Scientist: The site on MutT from a Bacillota bacterium mixes charged helical side chains with small nonpolar residues and exposed loop backbone. How does a nanobody satisfy both kinds of chemistry?

The target sequence is: MRELHGEETSAGGVVWHQGRVLVLRNFRGEYIFPKGHIEAGETPPEAALREVAEESGLAATIISPLPDTTYSYQRVHGGTQEKRVIWFNMEAISDQIAVDGVEIRWGSFMSPWEAQRRLTHALDRQLLDQSTIAMQKR

The starting nanobody is: QVQLQESGGGLVQPGGSLRLSCAASGTGSSLKYMGWYRQAPGKERELVASILRKDRTEYAESVEGRFTISRDNVKNTLYLQMNSLKPEDTAMYYCRDLIRQSWGQGTQVTVSS

Folding the sequences together gives this model.
Amino acid sequence: MRELHGEETSAGGVVWHQGRVLVLRNFRGEYIFPKGHIEAGETPPEAALREVAEESGLAATIISPLPDTTYSYQRVHGGTQEKRVIWFNMEAISDQIAVDGVEIRWGSFMSPWEAQRRLTHALDRQLLDQSTIAMQKR
Amino acid sequence: QVQLQESGGGLVQPGGSLRLSCAASGTGSSLKYMGWYRQAPGKERELVASILRKDRTEYAESVEGRFTISRDNVKNTLYLQMNSLKPEDTAMYYCRDLIRQSWGQGTQVTVSS
């Protein structure tokens, strides 16, 4: 039986502008969506908006929720750590990206088709499919 | 609880200027991630200007070059300088904490001859 030592919860956004989606590249070379840990006293939507602003320099508006993603990893001291990310569809006022330069090296708005080719993780590619469908129903 | 109070609206002729103020108070008040929204009669509220950490600013296309958002962290006050006003700028203007998503009460701006 696998032992779980708690859940780390983050929040993030799939950010759209004029039919194109924001993709970031971190210093590990991964193509990702903006996300980060929920801080004490934050709601998940607040954390998502803050992480988008901090990592991409963009102000955004939440359009709708997206399904959570979860994954597990092994801790150094045994047990399995579960990571959960609460996601939101968002619309940005502009495409004027200014990355933080600490965790994020680069960012761009691109077509959903290009984003599918670029995104490093399968869970993010699945999330993009769900986001694209949700945004089209608008 | 963050409390926001807008002021500085009024009636102005086309081409004129106004400066809106938003005083922030209350527990957790911060001007780190702030915006100005407007709502014209019969329309939805729209974000027209934002200011983020390190004074990074963004503007809607309709106001770019005419409006300037700024803040004074000593006075805990957000500003919107509106120049070259047009009749289509007529709206109720609201400041907002973009992360906490709290609103002020609004201040009316009317641009007409």
């Amino acid at each position: 039986m696998r032992e779980l030592h708690g859940e780390e919860t983050s929040a993030g956004g799939v950010v759209w502008h004029q039919g194109r989606v924001l993709v970031l590249r971190n210093f590990r070379g991964e193509y990702i969506f903006p996300k980060g840990h929920i801080e004490a006293g934050e709601t998940p939507p607040e954390a998502a908006l803050r992480e988008v602003a901090e990592e991409s320099g963009l102000a955004a508006t939440i359009i709708s929720p997206l399904p959570d993603t979860t994954y597990s990893y092994q801790r150094v001291h045994g047990g399995t750590q579960e990571k959960r990310v609460i996601w939101f569809n968002m619309e940005a006022i502009s495409d004027q990206i200014a990355v933080d330069g600490v965790e994020i090296r680069w960012g761009s708005f691109m077509s959903p088709w290009e984003a599918q080719r670029r995104l490093t993780h399968a869970l993010d590619r699945q999330l993009l499919d769900q986001s694209t469908i949700a945004m089209q129903k608008r | 609880q963050v409390q926001l109070q807008e002021s500085g609206g009024g009636l102005v002729q086309p081409g004129g200027s106004l400066r809106l103020s938003c005083a922030a108070s209350g527990t957790g008040s911060s001007l780190k991630y702030m915006g100005w929204y407007r709502q014209a009669p019969g329309k939805e509220r729209e974000l027209v200007a934002s200011i983020l950490r390190k004074d990074r600013t963004e503007y809607a296309e309709s106001v770019e070059g005419r409006f300037t958002i700024s803040r004074d962290n000593v006075k805990n006050t957000l500003y919107l300088q509106m120049n070259s006003l047009k009749p289509e700028d007529t709206a109720m203007y609201y400041c907002r904490d973009l992360i906490r998503q709290s609103w002020g009460q609004g201040t009316q701006v009317t641009v007409s001859s």

Colleague: Take it one change at a time, comparing each with the parent sequence, the best design so far. All structures and binding effects here are model predictions, and experiments might show otherwise. Numbering is sequential along each chain, with no antibody scheme.

Scientist: The binder's Tyr33, in CDR1, rests on target Ala53 and hydrogen-bonds to Glu54. Imagine a version differing only by Tyr33Phe. How does its affinity compare?

Colleague: Predicted affinity is lower, with no dependable pose. Phenylalanine keeps the bulky ring but lacks the hydroxyl, so it probably fills the space without offering Glu54 anything.

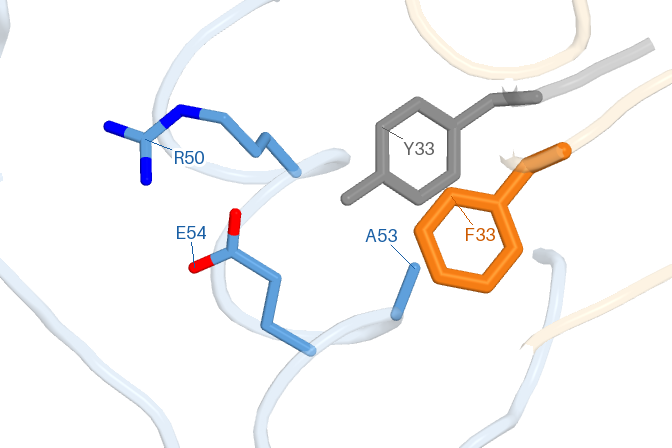
Tyr33Phe near target Arg50, Ala53 and Glu54, with the old side chain gray, the new one orange and the target's residues blue. Each close-up shows one of several predicted models, with close polar atoms joined by dashes; the description keeps to bonds found in a majority of the models.

Scientist: In CDR3, Arg100 forms a salt bridge with target Glu46. If I order Arg100His, does it bind better or worse?

Colleague: Worse, by prediction, and its placement is uncertain. Histidine is shorter and mostly uncharged at neutral pH, so it likely cannot sustain that bridge.

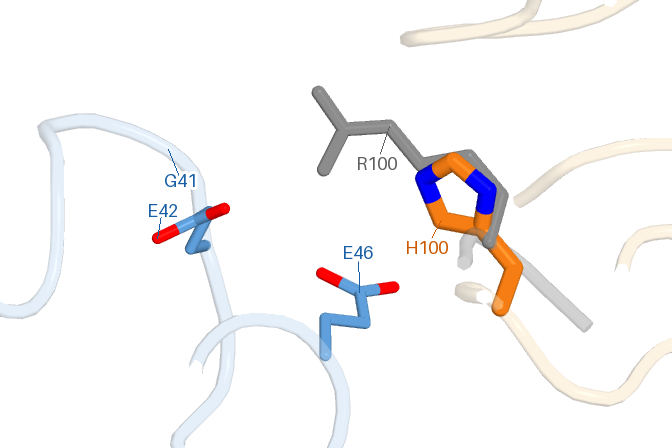
Arg100His near target Gly41, Glu42 and Glu46.

Scientist: Arg56, in CDR2, hydrogen-bonds to the backbone of target Gly57 and Gln96 and lies against Gly57 and Ala98. Does Arg56Leu improve or worsen binding?

Colleague: Neither; it looks neutral in the model, so the parent stays. Leucine gives up the hydrogen bonds but still touches Gly57 and Ala98, suggesting that nonpolar packing can compensate.

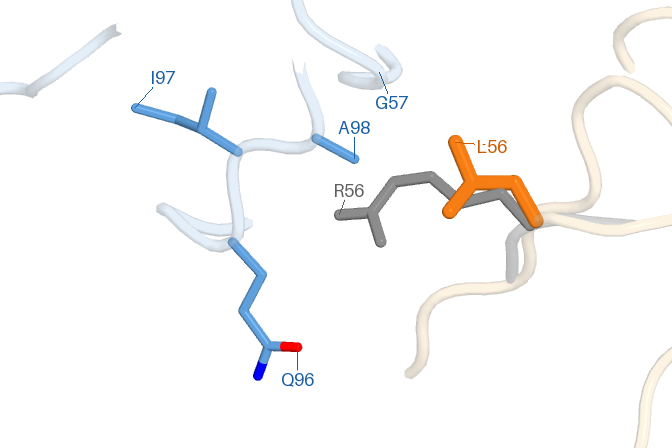
Arg56Leu near target Gly57, Gln96, Ile97 and Ala98.

Scientist: Back to Tyr33, with its contacts to target Ala53 and Glu54. What happens to affinity with Tyr33Asp?

Colleague: It is predicted to be far lower, and no convincing arrangement emerges. Aspartate removes nonpolar surface and brings a negative charge near Glu54, which probably repels it.

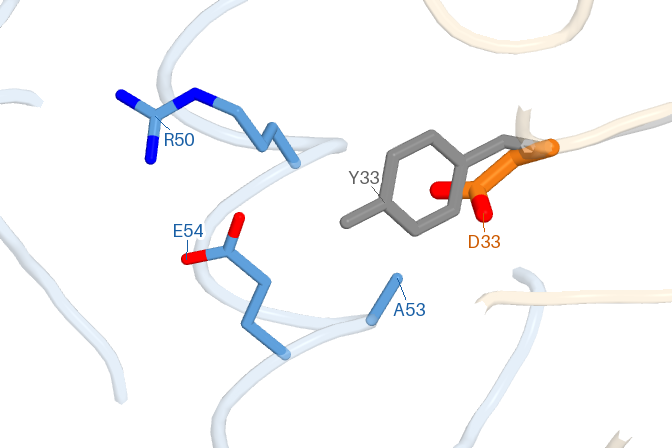
Tyr33Asp laid onto the earlier design's pose, near target Arg50, Ala53 and Glu54.

Scientist: Would Arg100Lys, at the salt bridge to target Glu46, bind better or worse?

Colleague: About the same, the model says, so it is not carried forward. Lysine keeps the bridge, which suggests that either long, positive side chain can serve.

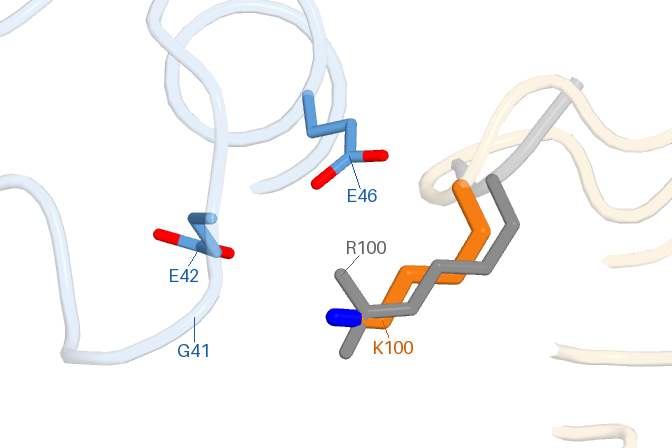
Arg100Lys near target Gly41, Glu42 and Glu46.

Scientist: Does Arg56Tyr help or hurt, where arginine meets target Gly57, Gln96 and Ala98?

Colleague: It hurts predicted binding and leaves the pose in doubt. A broad, stiff ring may fit against these loops less easily than arginine or leucine.

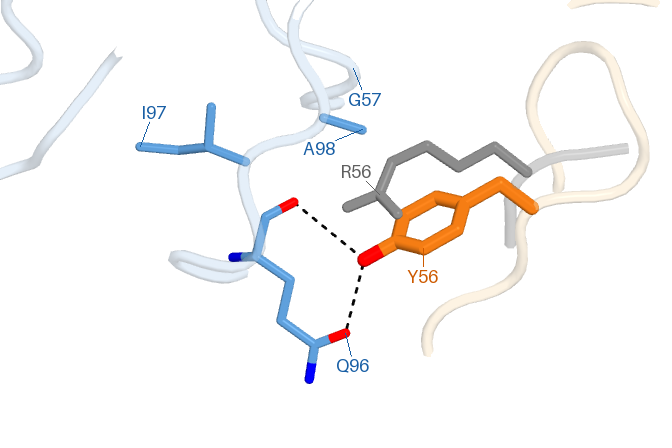
Arg56Tyr near target Gly57, Gln96, Ile97 and Ala98.

Scientist: Leu52, in CDR2, sits against target Ala53 and Gly57. Suppose the only change is Leu52Tyr. How does affinity compare?

Colleague: Computed affinity is much lower, without a reliable docking position. Such small target residues let the binder approach closely, probably leaving no room for tyrosine.

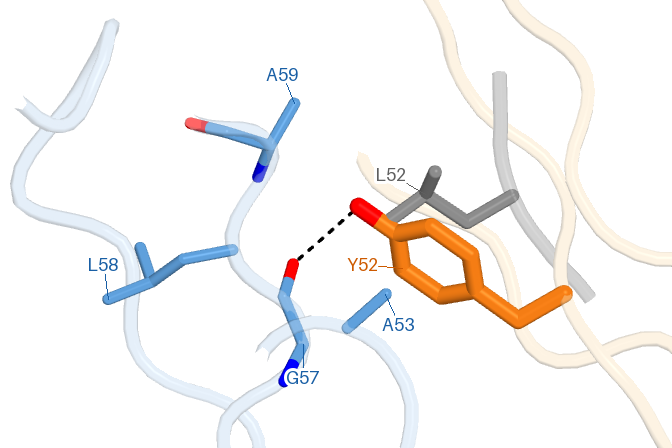
Leu52Tyr near target Ala53, Gly57, Leu58 and Ala59.

Scientist: The binder's Arg53, also in CDR2, makes a salt bridge with target Glu54. Is Arg53Leu a better or worse one to order?

Colleague: Neither; expected binding is about the same, and the parent stands. Leucine makes no lasting contact, and the bridge from binder Arg100 to target Glu46 disappears too. The contacts don't explain why those losses cost so little.

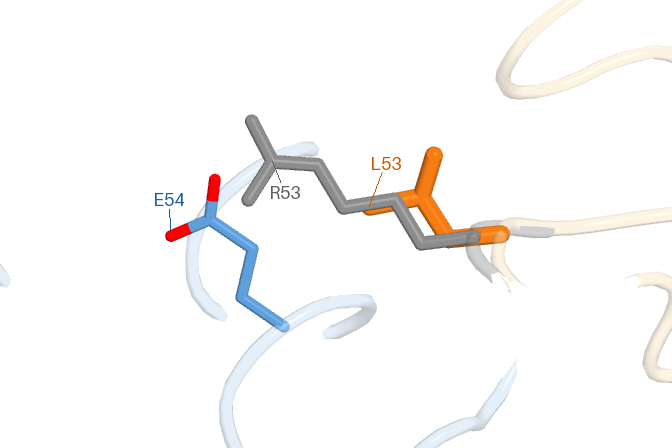
Arg53Leu near target Glu54.

Scientist: Ile99, in CDR3, lies against Glu46, Leu49 and Arg50 on the target's helix. Does Ile99Val improve or worsen binding?

Colleague: It worsens it in the prediction, and the binder finds no settled position. Valine is one carbon smaller and may not reach across Leu49 and the nonpolar stems of its charged neighbors.

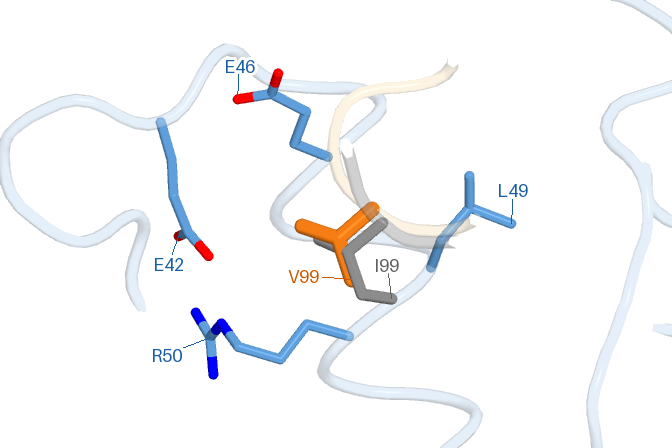
Ile99Val near target Glu42, Glu46, Leu49 and Arg50.

Scientist: Next door, Leu98 only grazes target Leu49 and Ala59. Picture the parent with Leu98Phe. Where does its affinity fall?

Colleague: Predicted affinity is higher, and this becomes the parent sequence. Phe98 packs against target Ala59 and Ile93, likely covering nonpolar surface that leucine cannot reach. The interface also shifts: binder Tyr33 loses its hydrogen bond to target Glu54, and binder Leu52 leaves target Gly57.

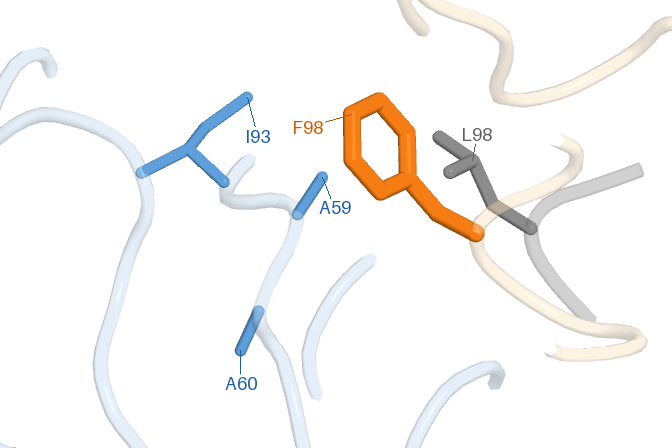
Leu98Phe near target Ala59, Ala60 and Ile93.

Scientist: In this parent, Arg53 hydrogen-bonds to the backbone of target Ala53, Glu54 and Ala98. Would Arg53Tyr bind better or worse?

Colleague: Far worse, as modelled, with no trustworthy pose. Since leucine is tolerated in the earlier parent, the ring's bulk may matter more than the lost charge, though the backgrounds differ.

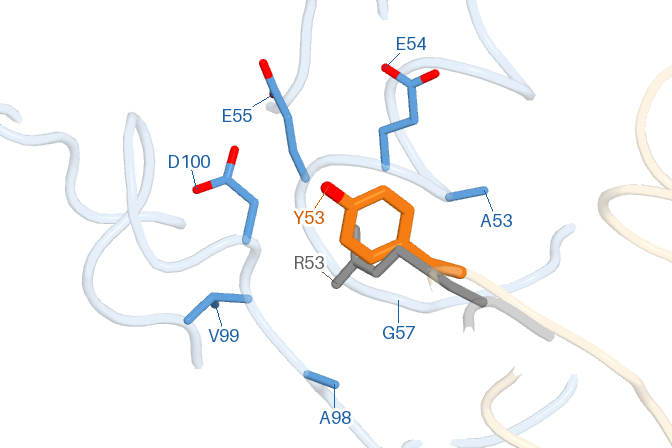
Arg53Tyr near target Ala53, Glu54, Glu55, Gly57 and Ala98.

Scientist: The binder's Glu58, in CDR2, hydrogen-bonds to target Ser94 and touches Gln96. What does Glu58His do to binding?

Colleague: It sharply worsens predicted binding, and the complex becomes uncertain. Histidine probably cannot match the reach and geometry with which glutamate meets Ser94.

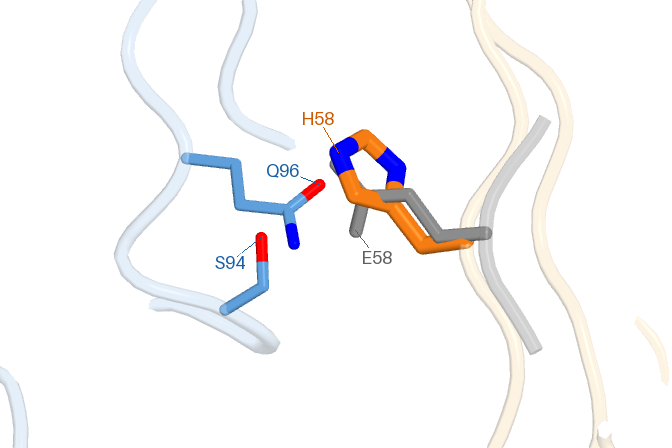
Glu58His near target Ser94 and Gln96.

Scientist: The binder's Arg96, at the base of CDR3, just brushes target Thr61. How does affinity compare with Arg96Asn alone?

Colleague: It is computed to be lower. Asparagine holds no contact with the target, and binder Arg53 loses its hydrogen bond to the backbone of target Ala53. Arg96 may support the binding loops indirectly.

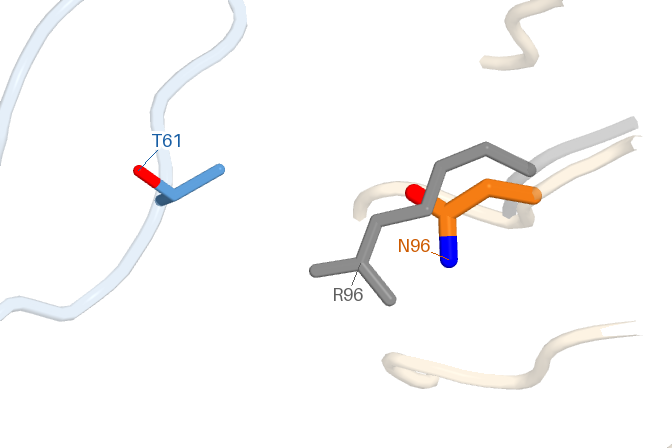
Arg96Asn near target Thr61.

Scientist: The binder's Ser50, in CDR2, has only slight contact with target Ile93. If I order Ser50Phe, should I expect better or worse binding?

Colleague: The prediction is far worse, with no clear binding mode. Slight contact need not mean spare room, and the ring likely crowds the interface near Ile93.

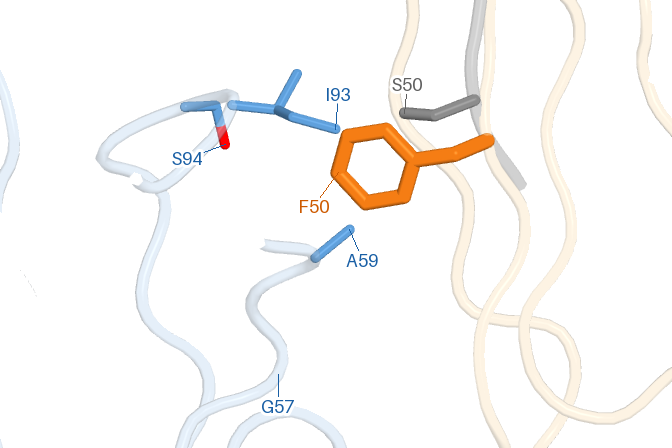
Ser50Phe near target Gly57, Ala59, Ile93 and Ser94.

Scientist: With Phe98 present, Arg100 hardly touches target Glu46. Does Arg100Lys improve or worsen binding here?

Colleague: It improves predicted binding and joins the parent sequence. Lysine both packs against Glu46 and forms a salt bridge. The same change is neutral earlier, when arginine already makes the bridge; here it probably helps by restoring it.

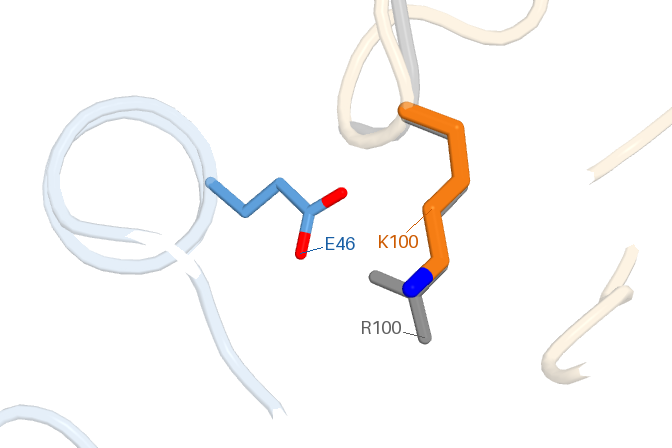
Arg100Lys near target Glu46.

Scientist: Arg56 now hydrogen-bonds to the backbone of target Gly57 and rests on Ala98. Imagine Arg56Asn. Is affinity higher or lower?

Colleague: Lower, in the model. Asparagine keeps no steady hold on the target. It seems too short for arginine's hydrogen bond and too polar for leucine's packing.

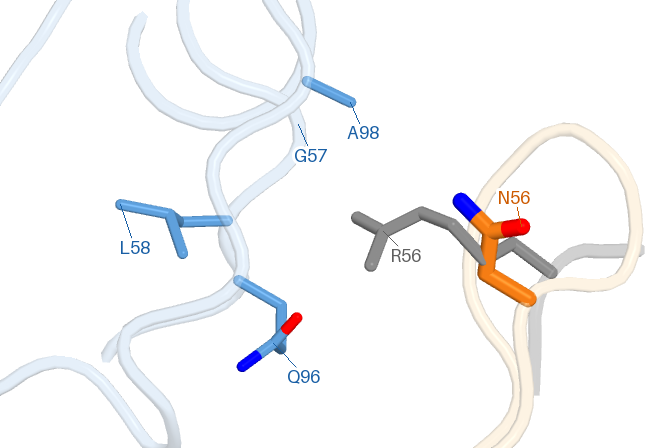
Arg56Asn near target Gly57, Leu58, Gln96 and Ala98.

Scientist: Tyr33 now simply lies against target Ala53. Would Tyr33Val bind better or worse than the parent?

Colleague: Far better, by prediction, and it is carried forward. Valine packs against target Ala59, while binder Arg53 gains contact with target Ala53. With the Glu54 hydrogen bond already gone, a compact nonpolar residue may allow a closer fit, without phenylalanine's bulk or aspartate's charge. Those two come from an earlier parent, so the comparison is imperfect.

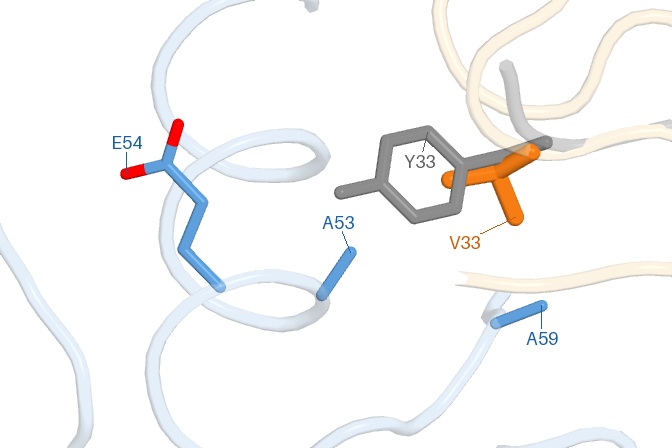
Tyr33Val near target Ala53, Glu54 and Ala59.

Scientist: Arg56 still bonds to the backbone of target Gly57 and touches Ala98. Does Arg56Tyr help or hurt this parent?

Colleague: It greatly worsens predicted binding. Tyrosine keeps the Ala98 contact but loses the hydrogen bond, and new packing of binder Leu52 against target Ala59 does not compensate. Since leucine manages without that bond earlier, the ring's shape is a likely contributor.

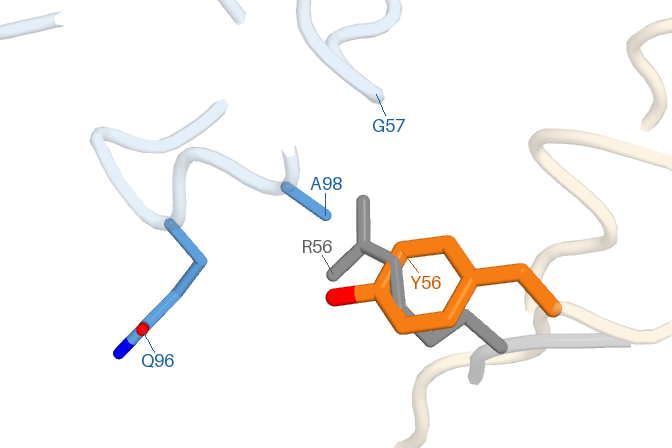
Arg56Tyr near target Gly57, Gln96 and Ala98.

Scientist: Which design comes out best overall?

Colleague: Tyr33Val+Leu98Phe+Arg100Lys. It is predicted to bind far better than the starting nanobody, and its interface is modelled with confidence.

Its sequence is: QVQLQESGGGLVQPGGSLRLSCAASGTGSSLKVMGWYRQAPGKERELVASILRKDRTEYAESVEGRFTISRDNVKNTLYLQMNSLKPEDTAMYYCRDFIKQSWGQGTQVTVSS

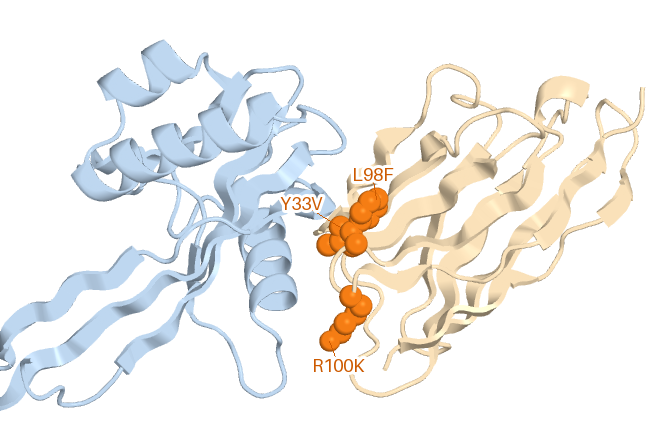
The whole final complex, with the target pale blue, the binder pale orange and the side chains that differ from the start as orange spheres.

Scientist: So what does this target want from a binder?

Colleague: The predictions favor nonpolar side chains of well-matched size. Compact Val33 meets target Ala59, while the larger Phe98 covers target Ala59, Thr61 and Ile93. Ile99 spans target Glu46, Leu49 and Arg50. Framework Leu47 adds contact with target Ile93, and Gln101 with target Leu49, though neither is varied here.

Around that packing, they favor long polar side chains: Lys100 pairing with target Glu46, Glu58 bonding to target Ser94, and Arg56 reaching the backbone of target Gly57. The binder's Arg53 lies against target Ala53 and Glu54. Leucine is tolerated at binder position 53 or 56 in the starting design, so charge may be dispensable there.

They disfavor aromatic rings at binder positions 50, 52, 53 and 56, histidine at 58 or 100, aspartate or phenylalanine at 33, and shortening to asparagine at 56 or 96 or to valine at 99. They also favor revisiting a position once the interface shifts, because a side chain's predicted value depends on the parent around it.